# Variants of a nanobody designed against the plasmid stabilization system protein ParE

The target was the plasmid stabilization system protein ParE from the Chryseobacterium group.

Target sequence: MIRVEITEEAQQDIDNIEEFLLQNWNERVLLNFYDKLENAITILESGKVFFEKYEDTKYRKFLLTKHNTMICDLRADVLYVLRIINNFQNPDDNYESISK

Starting nanobody (the binder), numbered sequentially along the chain: QVQLVESGGGLVQAGGSLRLSCAASRRASRALGMAWFRQAPGKEREFVAKINRSGSRTTYGDSVKGRFTISRDNAEYLVYLQMDSLKPEDTAVYYCAADWGSFSATAPEDFDYWGQGTQVTVSS

Co-folded model of the target and the binder:
Amino acid sequence: MIRVEITEEAQQDIDNIEEFLLQNWNERVLLNFYDKLENAITILESGKVFFEKYEDTKYRKFLLTKHNTMICDLRADVLYVLRIINNFQNPDDNYESISK
Amino acid sequence: QVQLVESGGGLVQAGGSLRLSCAASRRASRALGMAWFRQAPGKEREFVAKINRSGSRTTYGDSVKGRFTISRDNAEYLVYLQMDSLKPEDTAVYYCAADWGSFSATAPEDFDYWGQGTQVTVSS
């Protein structure tokens, strides 16, 4: 089992996703997103996840929903969720936001 | 700003019931987990109950399972602890807490934000 930490920047990404889903969809869709996020954290904690690299960086990606991907960095025995990005954004912009 | 404020504590006779409320700021209510802990004099903080962000999952400490119920009202940013069949050993300060981690996390050090606490006293 590994510990998963959600960074302040990733928490802000989640807040932004919530606002988007409430504005453009409804509460049911929002609550489903949170259940998927919680399940993803549980899966990541198991330590049994095959990670794909995020482009040519040291960071790993984990598909959260068909629209969002978690960008992670494993540091010692803690997996940090650095950002939760939109799958259709420009990768260069996403890389700059997580490397800062 | 993250803020958690407990209310509803008081003096109640054994066998009675009490409902605690936790008012969360909008940002606190978006935490992935909201929980109740309690601390009796001279003891470490004890996990009581936890509810996830959607309200679809709950978990309870062994000493309260079957007697206490955690619930939430996401529209009003409230988390509740309904305490039934109260016993003198339930006497403690009850704390509302929030974390951004795993639902399985139930240790006090896993929680980032804490309220000030509300006293519950159960007389025999």
């Amino acid at each position: 089992m590994i510990r998963v930490e959600i960074t302040e920047e990733a928490q802000q990404d989640i807040d932004n996703i919530e606002e988007f889903l409430l504005q453009n969809w409804n509460e049911r869709v929002l609550l489903n997103f949170y259940d998927k996020l919680e399940n993803a954290i549980t899966i990541l904690e198991s330590g049994k996840v095959f990670f794909e690299k995020y482009e040519d960086t040291k960071y790993r990606k984990f598909l959260l929903t068909k629209h969002n991907t978690m960008i992670c960095d494993l540091r010692a025995d803690v997996l940090y969720v650095l950002r939760i990005i939109n799958n259709f954004q420009n990768p260069d912009d996403n890389y700059e936001s997580i490397s800062k | 700003q993250v803020q958690l404020v407990e209310s509803g504590g008081g003096l109640v006779q054994a066998g009675g019931s009490l409902r605690l409320s936790c008012a969360a700021s909008r940002r606190a209510s978006r935490a992935l987990g909201m929980a109740w802990f309690r601390q009796a004099p001279g003891k470490e903080r004890e996990f009581v109950a936890k509810i996830n962000r959607s309200g679809s999952r709950t978990t309870y400490g062994d000493s309260v399972k079957g007697r206490f119920t955690i619930s939430r009202d996401n529209a009003e940013y409230l988390v509740y602890l309904q305490m039934d069949s109260l016993k003198p050993e339930d006497t403690a300060v009850y704390y509302c807490a929030a974390d951004w981690g795993s639902f399985s996390a139930t240790a006090p050090e896993d929680f980032d934000y804490w309220g000030q606490g509300t006293q519950v006293t159960v007389s025999s």

All structures and binding outcomes below were computed by a structure prediction model, and none was measured.

## 1. p.Leu32Gln and p.Arg53Phe

With p.Leu32Gln in CDR1 and p.Arg53Phe in CDR2, the binder ranked lower than the starting design. Leu32 had rested against target Ile6, Tyr34 and Leu37, while Arg53 had formed a salt bridge with target Glu18 and leaned on Tyr34. The model could not place the variant reliably. A polar amide at a hydrophobic patch and the loss of a charge pair were both plausible causes, and both edits were discarded.

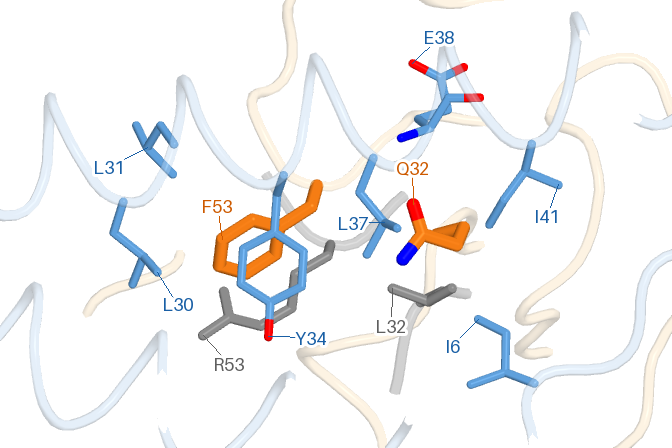
The p.Leu32Gln and p.Arg53Phe sites near target Ile6, Tyr34 and Leu37, with old side chains in gray, new ones in orange and target residues in blue. Each close-up shows one of several predicted models, with close polar atoms joined by dashes; the discussion ignores those that don't recur across predictions.

## 2. p.Asn52Ser

The CDR2 edit p.Asn52Ser scored above the starting design. Like the asparagine, the serine touched target Glu38 and hydrogen-bonded to it. Nearby, the backbone of binder Arg53 gained a hydrogen bond to Glu38, and binder Ser54 settled against target Tyr34 and Asp35. The shorter side chain may have let the loop sit closer, outweighing losses that included hydrogen bonds to target Asp35 and Gln11. This variant became the best design so far.

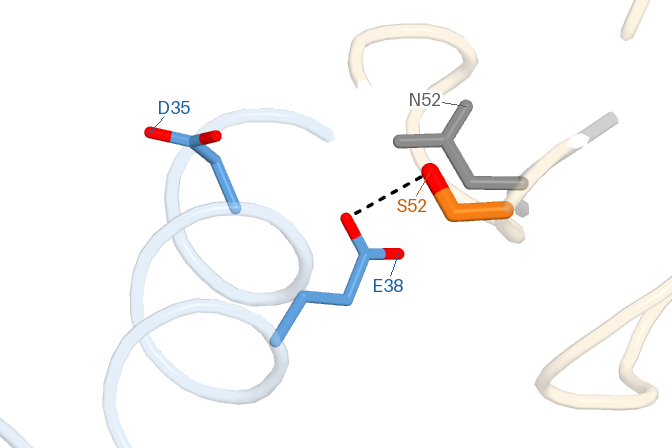
The p.Asn52Ser site with target Asp35 and Glu38.

## 3. p.Ser54Thr

The variant carrying p.Ser54Thr in CDR2 was expected to be a weaker binder than the best design so far. Threonine kept the serine's hydrogen bonds to target Glu38 and its contact with Tyr34, but not its contact with Asp35. Binder Ser52 also stopped nestling against Glu38, and binder Ser56 lost its hydrogen bond to Asp35. The extra methyl group may have disturbed a closely fitted loop, despite some new contacts elsewhere. Ser54 was retained.

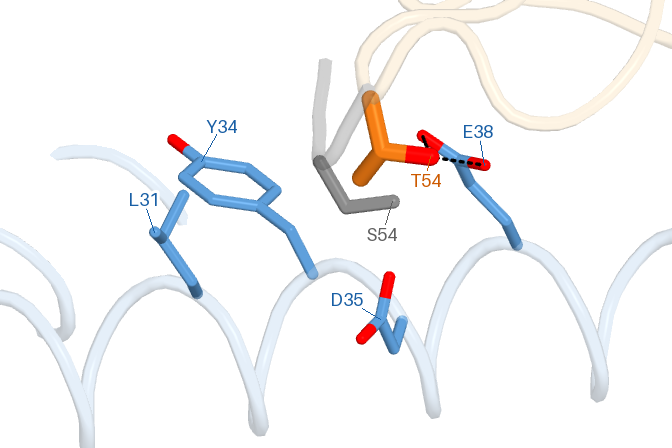
The p.Ser54Thr site with target Tyr34, Asp35 and Glu38.

## 4. p.Arg30Tyr

After p.Arg30Tyr in CDR1, the binder was far less likely to bind, by the model. Arg30 had formed salt bridges with target Asp15, Glu18 and Glu19. The tyrosine lay instead against target Glu27, Leu30, Leu31 and Tyr34, hydrogen-bonding to Glu27, while binder Arg53 traded its salt bridge with target Glu18 for one with Asp35. A neutral ring apparently could not replace a positive charge at this acidic cluster, and Arg30 stayed.

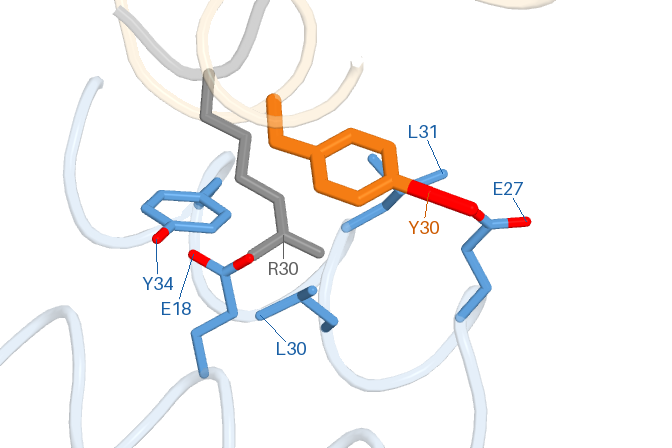
The p.Arg30Tyr site with target Glu18, Glu27 and Tyr34, the old binder laid onto the new pose.

## 5. p.Arg53His

The single edit p.Arg53His scored far below the best design so far. Arg53 had paired with target Glu18, lain along Tyr34 and hydrogen-bonded to Glu38 through its backbone. With histidine, no dependable binding pose emerged. Being shorter and mostly uncharged at neutral pH, histidine probably could not sustain the link to Glu18. The edit was dropped.

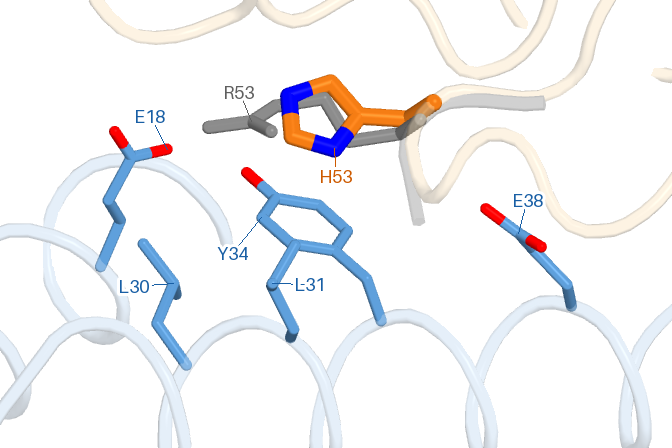
The p.Arg53His site with target Glu18, Tyr34 and Glu38.

## 6. p.Ser54Thr and p.Phe103Trp

Combining p.Ser54Thr with the CDR3 edit p.Phe103Trp gave a variant that ranked much lower. Thr54 stayed against target Tyr34 but lost the Asp35 contact and the side-chain hydrogen bond to Glu38. Phe103 had covered target Glu38 and Ile41, whereas the larger tryptophan made only a backbone hydrogen bond to Glu45. Thr54 had already been unfavorable alone, and the tryptophan may have added to the cost. Neither edit was kept.

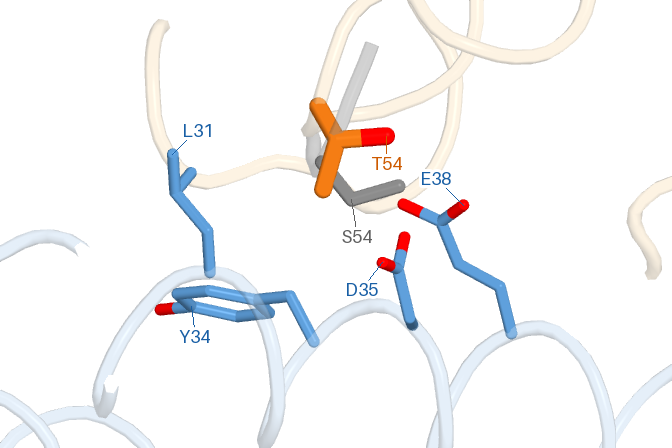
The p.Ser54Thr site in this variant, with target Tyr34, Asp35 and Glu38.

## 7. p.Ser52Asn and p.Arg53Trp

A variant with p.Ser52Asn and p.Arg53Trp was expected to be a far weaker binder. Ser52 had hydrogen-bonded to target Glu38 and Arg53 had bridged to Glu18, but the new complex was too uncertain for contacts to be assigned. The pair restored the less favored asparagine and replaced a positive charge with a bulky ring, so either change could have contributed. Both were set aside.

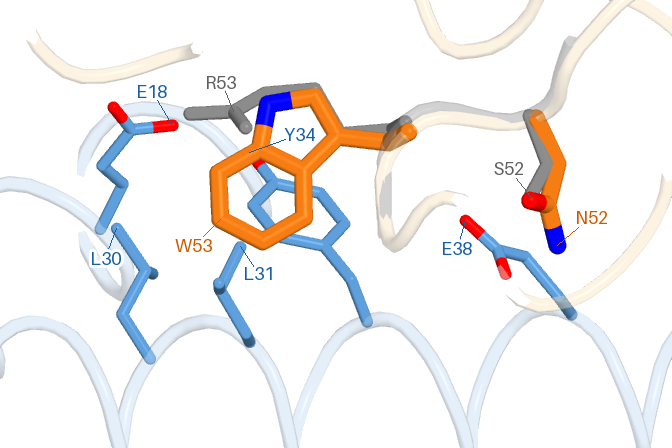
The p.Ser52Asn and p.Arg53Trp sites with target Glu18, Tyr34 and Glu38, the variant laid onto the earlier design's pose.

## 8. p.Ser54Leu and p.Phe103Asn

Together, p.Ser54Leu and p.Phe103Asn left the binder much less likely to bind, by the model. No reliable pose was found. Leucine lacked the hydroxyl that Ser54 had offered target Glu38 and may have been too large for the space beside Tyr34 and Asp35. Asparagine removed the ring that had lain over target Glu38 and Ile41. The two effects were not separated, and neither edit was carried forward.

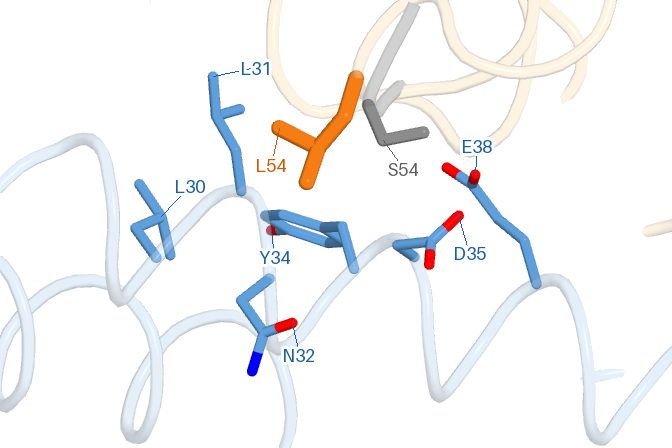
The p.Ser54Leu site with target Tyr34, Asp35 and Glu38, the variant laid onto the earlier design's pose.

## 9. p.Ser104Asp

The CDR3 edit p.Ser104Asp ranked lower than the best design so far. Ser104 had hydrogen-bonded to target Glu45, and the aspartate put a negative charge beside that same carboxylate. Salt bridges from binder Asp110 to target Arg3 and from binder Arg30 to target Glu18 also disappeared. Repulsion from Glu45 was the likeliest cause, and the serine remained.

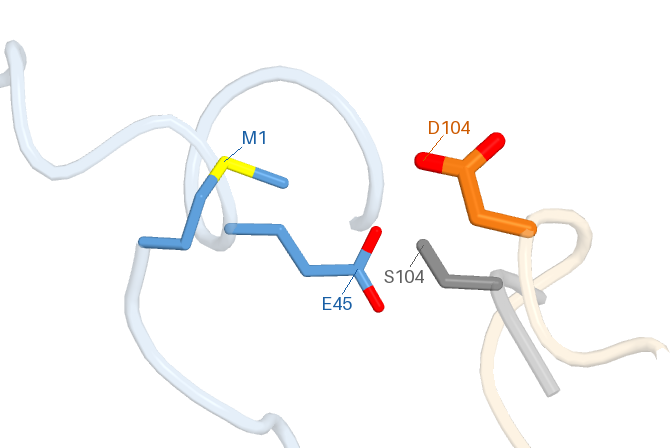
The p.Ser104Asp site with target Met1 and Glu45.

## 10. p.Ser56Tyr

With p.Ser56Tyr in CDR2, the design was expected to be a stronger binder. The serine's hydrogen bond to target Asp35 gave way to a tyrosine resting against that residue. Binder Ser54 lost its own contact with Asp35, and binder Arg26 gained a salt bridge with target Glu19. The ring's broader surface, the new charge pair or both may have accounted for the gain. The variant became the best design so far, carrying Ser52 and Tyr56.

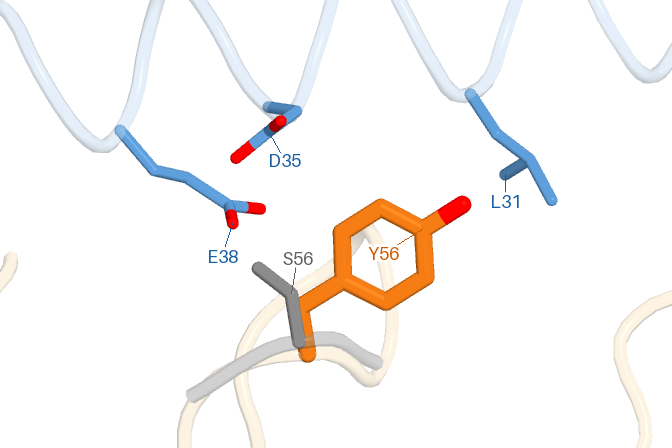
The p.Ser56Tyr site with target Leu31, Asp35 and Glu38.

## 11. p.Ser102Gly

Introducing p.Ser102Gly into CDR3 produced a variant that scored below the best design so far. The serine had only grazed target Arg3, Val4 and Glu5, and the glycine was similarly peripheral to Val4, Ile41 and Glu45. These contacts did not explain the result, although glycine may have made the loop too flexible. The edit was not kept.

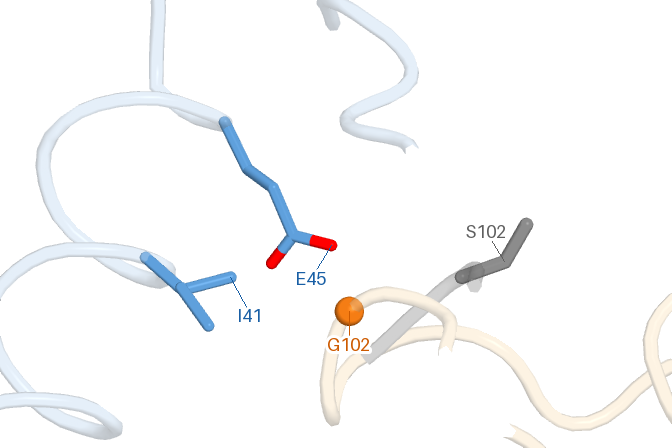
The p.Ser102Gly site with target Ile41 and Glu45, the old binder laid onto the new pose.

## 12. p.Phe103Gly

The p.Phe103Gly variant ranked about level with the best design so far. The phenylalanine's contacts with target Glu38 and Ile41 vanished, and glycine made no lasting contact of its own, while binder Leu32 regained its contact with target Leu37. The ring therefore seemed to contribute less than its place in the interface suggested. With no gain from the edit, Phe103 stayed.

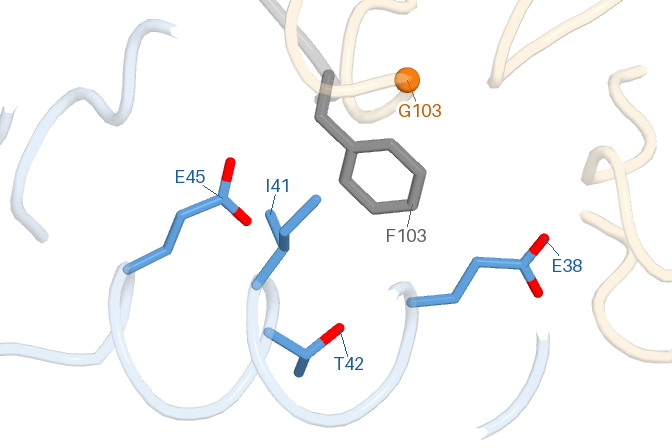
The p.Phe103Gly site with target Glu38 and Ile41.

## 13. p.Ser54Thr and p.Ser102Thr

The pair p.Ser54Thr and p.Ser102Thr scored far below the best design so far. Thr54 kept the hydrogen bonds to target Glu38 and touched Tyr34, Asp35 and Glu38. Thr102 met and hydrogen-bonded to target Glu45, where the serine had merely skimmed residues 3 to 5. The salt bridge from binder Arg26 to target Glu19 was lost, but the contacts hardly explained so large a drop. Both edits were discarded.

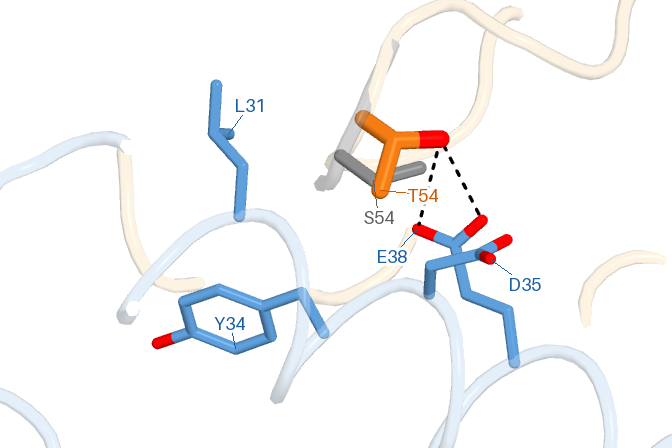
The p.Ser54Thr site in this variant, with target Tyr34, Asp35 and Glu38.

## 14. p.Arg57Thr

By the model, p.Arg57Thr in CDR2 made binding far less likely. Arg57 had formed salt bridges with both target Asp35 and Glu38, whereas the short, neutral threonine had no consistent contact with the target. The salt bridge between binder Arg26 and target Glu19 was lost as well. This acidic stretch of helix appeared to need a long, positively charged partner, and Arg57 was retained.

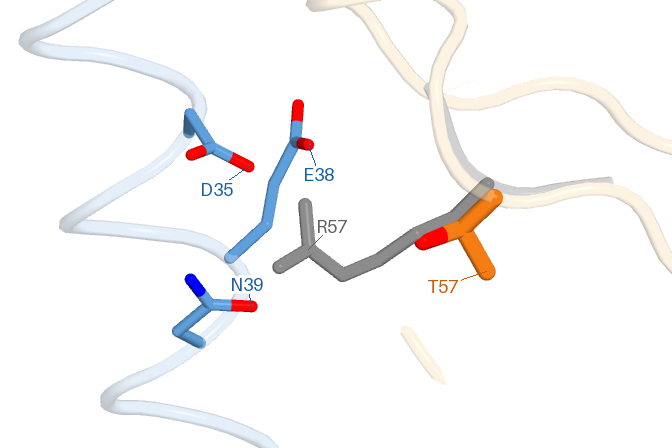
The p.Arg57Thr site with target Asp35, Glu38 and Asn39.

## 15. p.Gly101Arg and p.Ser102Thr

The adjacent CDR3 edits p.Gly101Arg and p.Ser102Thr ranked higher than the best design so far. Arg101 preserved the glycine's backbone-to-backbone hydrogen bond with target Ile6, though it brought a positive charge near target Arg3. Thr102, like the serine, only brushed target residues 3 to 5, and also came lightly against Glu45. The contacts offered no clear explanation; a stiffer loop or added positive charge facing an acidic target may have helped. Neither edit could be credited alone, and both joined Ser52 and Tyr56 in the best design so far.

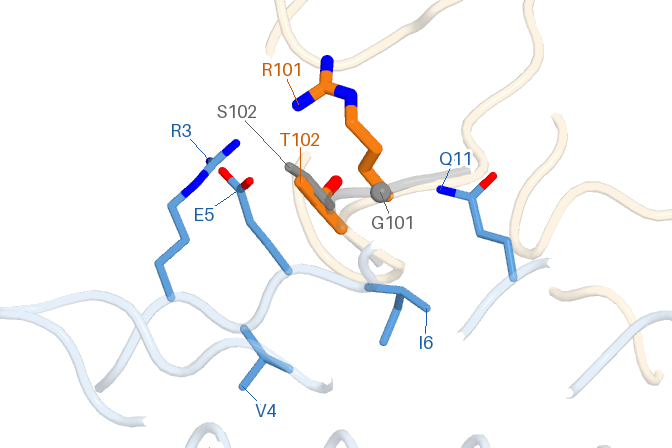
The p.Gly101Arg and p.Ser102Thr sites with target Arg3, Val4, Glu5 and Ile6.

## 16. p.Arg53Tyr and p.Arg57Val

With p.Arg53Tyr and p.Arg57Val, the variant was expected to be a much weaker binder. Arg53 had paired with target Glu18, and Arg57 with target Asp35 and Glu38. Neither neutral replacement could form a salt bridge, and the model settled on no trustworthy pose. This agreed with the earlier single edits at both positions, and the arginines stayed.

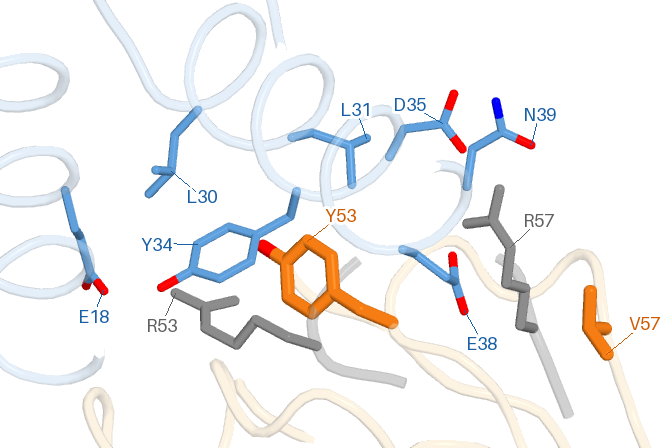
The p.Arg53Tyr and p.Arg57Val sites with target Glu18, Tyr34, Asp35 and Glu38.

## 17. p.Ser54Glu

The p.Ser54Glu variant ranked far lower than the best design so far. Ser54 had sat against target Tyr34 and hydrogen-bonded to Glu38, but with glutamate the binder could not be positioned with confidence. The larger side chain probably crowded the site, and its charge would have been repelled by target Asp35 and Glu38. The edit was rejected.

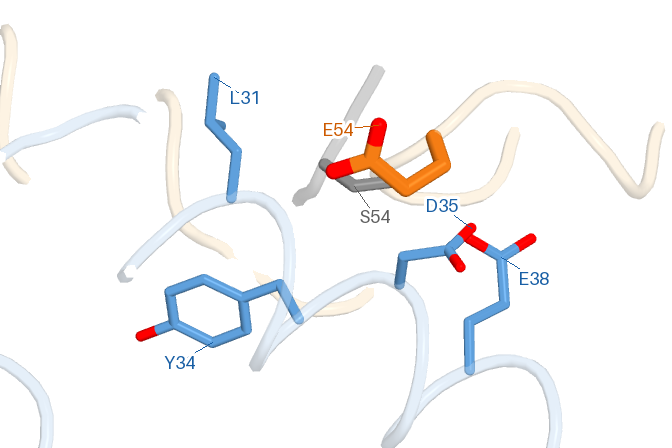
The p.Ser54Glu site with target Tyr34, Asp35 and Glu38.

## 18. p.Arg53Trp

On its own, p.Arg53Trp scored well below the best design so far, by a large margin. Tryptophan kept the backbone hydrogen bond to target Glu38 and the contact with Tyr34, even adding a hydrogen bond to Tyr34, but the salt bridge with Glu18 was gone. Binder Leu32 and Arg101 also lost their contacts with target Ile6. Aromatic contact apparently could not substitute for the charge, and Arg53 remained.

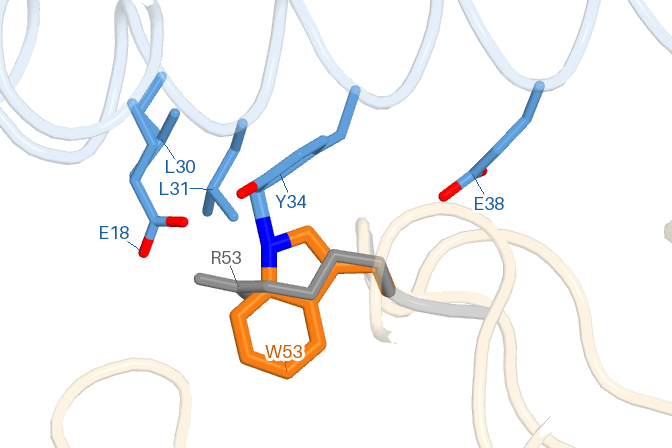
The p.Arg53Trp site with target Glu18, Tyr34 and Glu38.

## 19. p.Phe103Asn and p.Ala105Tyr

The CDR3 edits p.Phe103Asn and p.Ala105Tyr left the binder about as likely to bind as before, by the model. Asn103 kept the phenylalanine's contact with target Ile41 and hydrogen-bonded to Thr42 and the backbone of Glu38. Where Ala105 had scarcely reached target Arg3, tyrosine lay against it and hydrogen-bonded to the backbone of Ile2 and Arg3. The new bonds may only have replaced bonds to water. Neither edit was adopted.

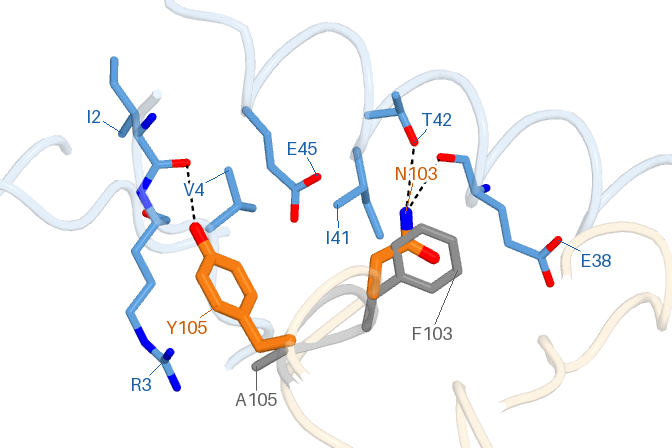
The p.Phe103Asn and p.Ala105Tyr sites with target Ile2, Arg3, Glu38, Ile41 and Thr42.

## The final design and what the predictions favored

The best design overall was variant 15, carrying p.Asn52Ser, p.Ser56Tyr, p.Gly101Arg and p.Ser102Thr. It ranked far higher than the starting design, and its interface was predicted with confidence.

Final nanobody sequence: QVQLVESGGGLVQAGGSLRLSCAASRRASRALGMAWFRQAPGKEREFVAKISRSGYRTTYGDSVKGRFTISRDNAEYLVYLQMDSLKPEDTAVYYCAADWRTFSATAPEDFDYWGQGTQVTVSS

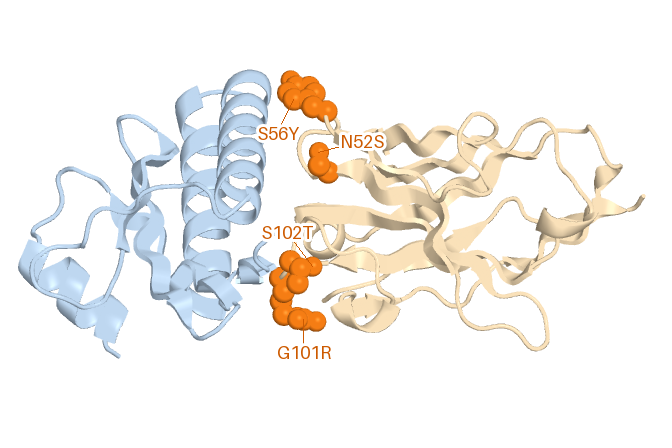
The whole final complex, with the target in pale blue, the binder in pale orange and the side chains that differ from the start as orange spheres.

The predictions favored long, positively charged side chains facing the target's acidic helical surface. Binder Arg30 paired with target Glu18 and Glu19, Arg53 with Glu18, and Arg57 with Asp35 and Glu38. Replacing any one of these arginines alone caused a large drop, even when an aromatic ring found new contacts.

Near target Glu38, the model preferred small hydroxyl side chains at binder positions 52 and 54, and every variant that enlarged Ser54 ranked lower. Position 56, by contrast, favored tyrosine over serine against target Asp35. Binder Leu32 supplied a hydrophobic contact with target Ile6, though it was never edited alone.

In CDR3, the predictions favored binder Arg101 and Thr102 as a pair, with the backbone of residue 101 bonded to target Ile6, and a neutral hydrogen-bond donor at position 104 facing target Glu45. Position 103 tolerated loss of its ring. The changes to avoid, by the model, were removing the arginines at 30, 53 or 57, adding bulk at 54, placing glycine at 102, and putting acidic side chains at 54 or 104 beside the target's carboxylates.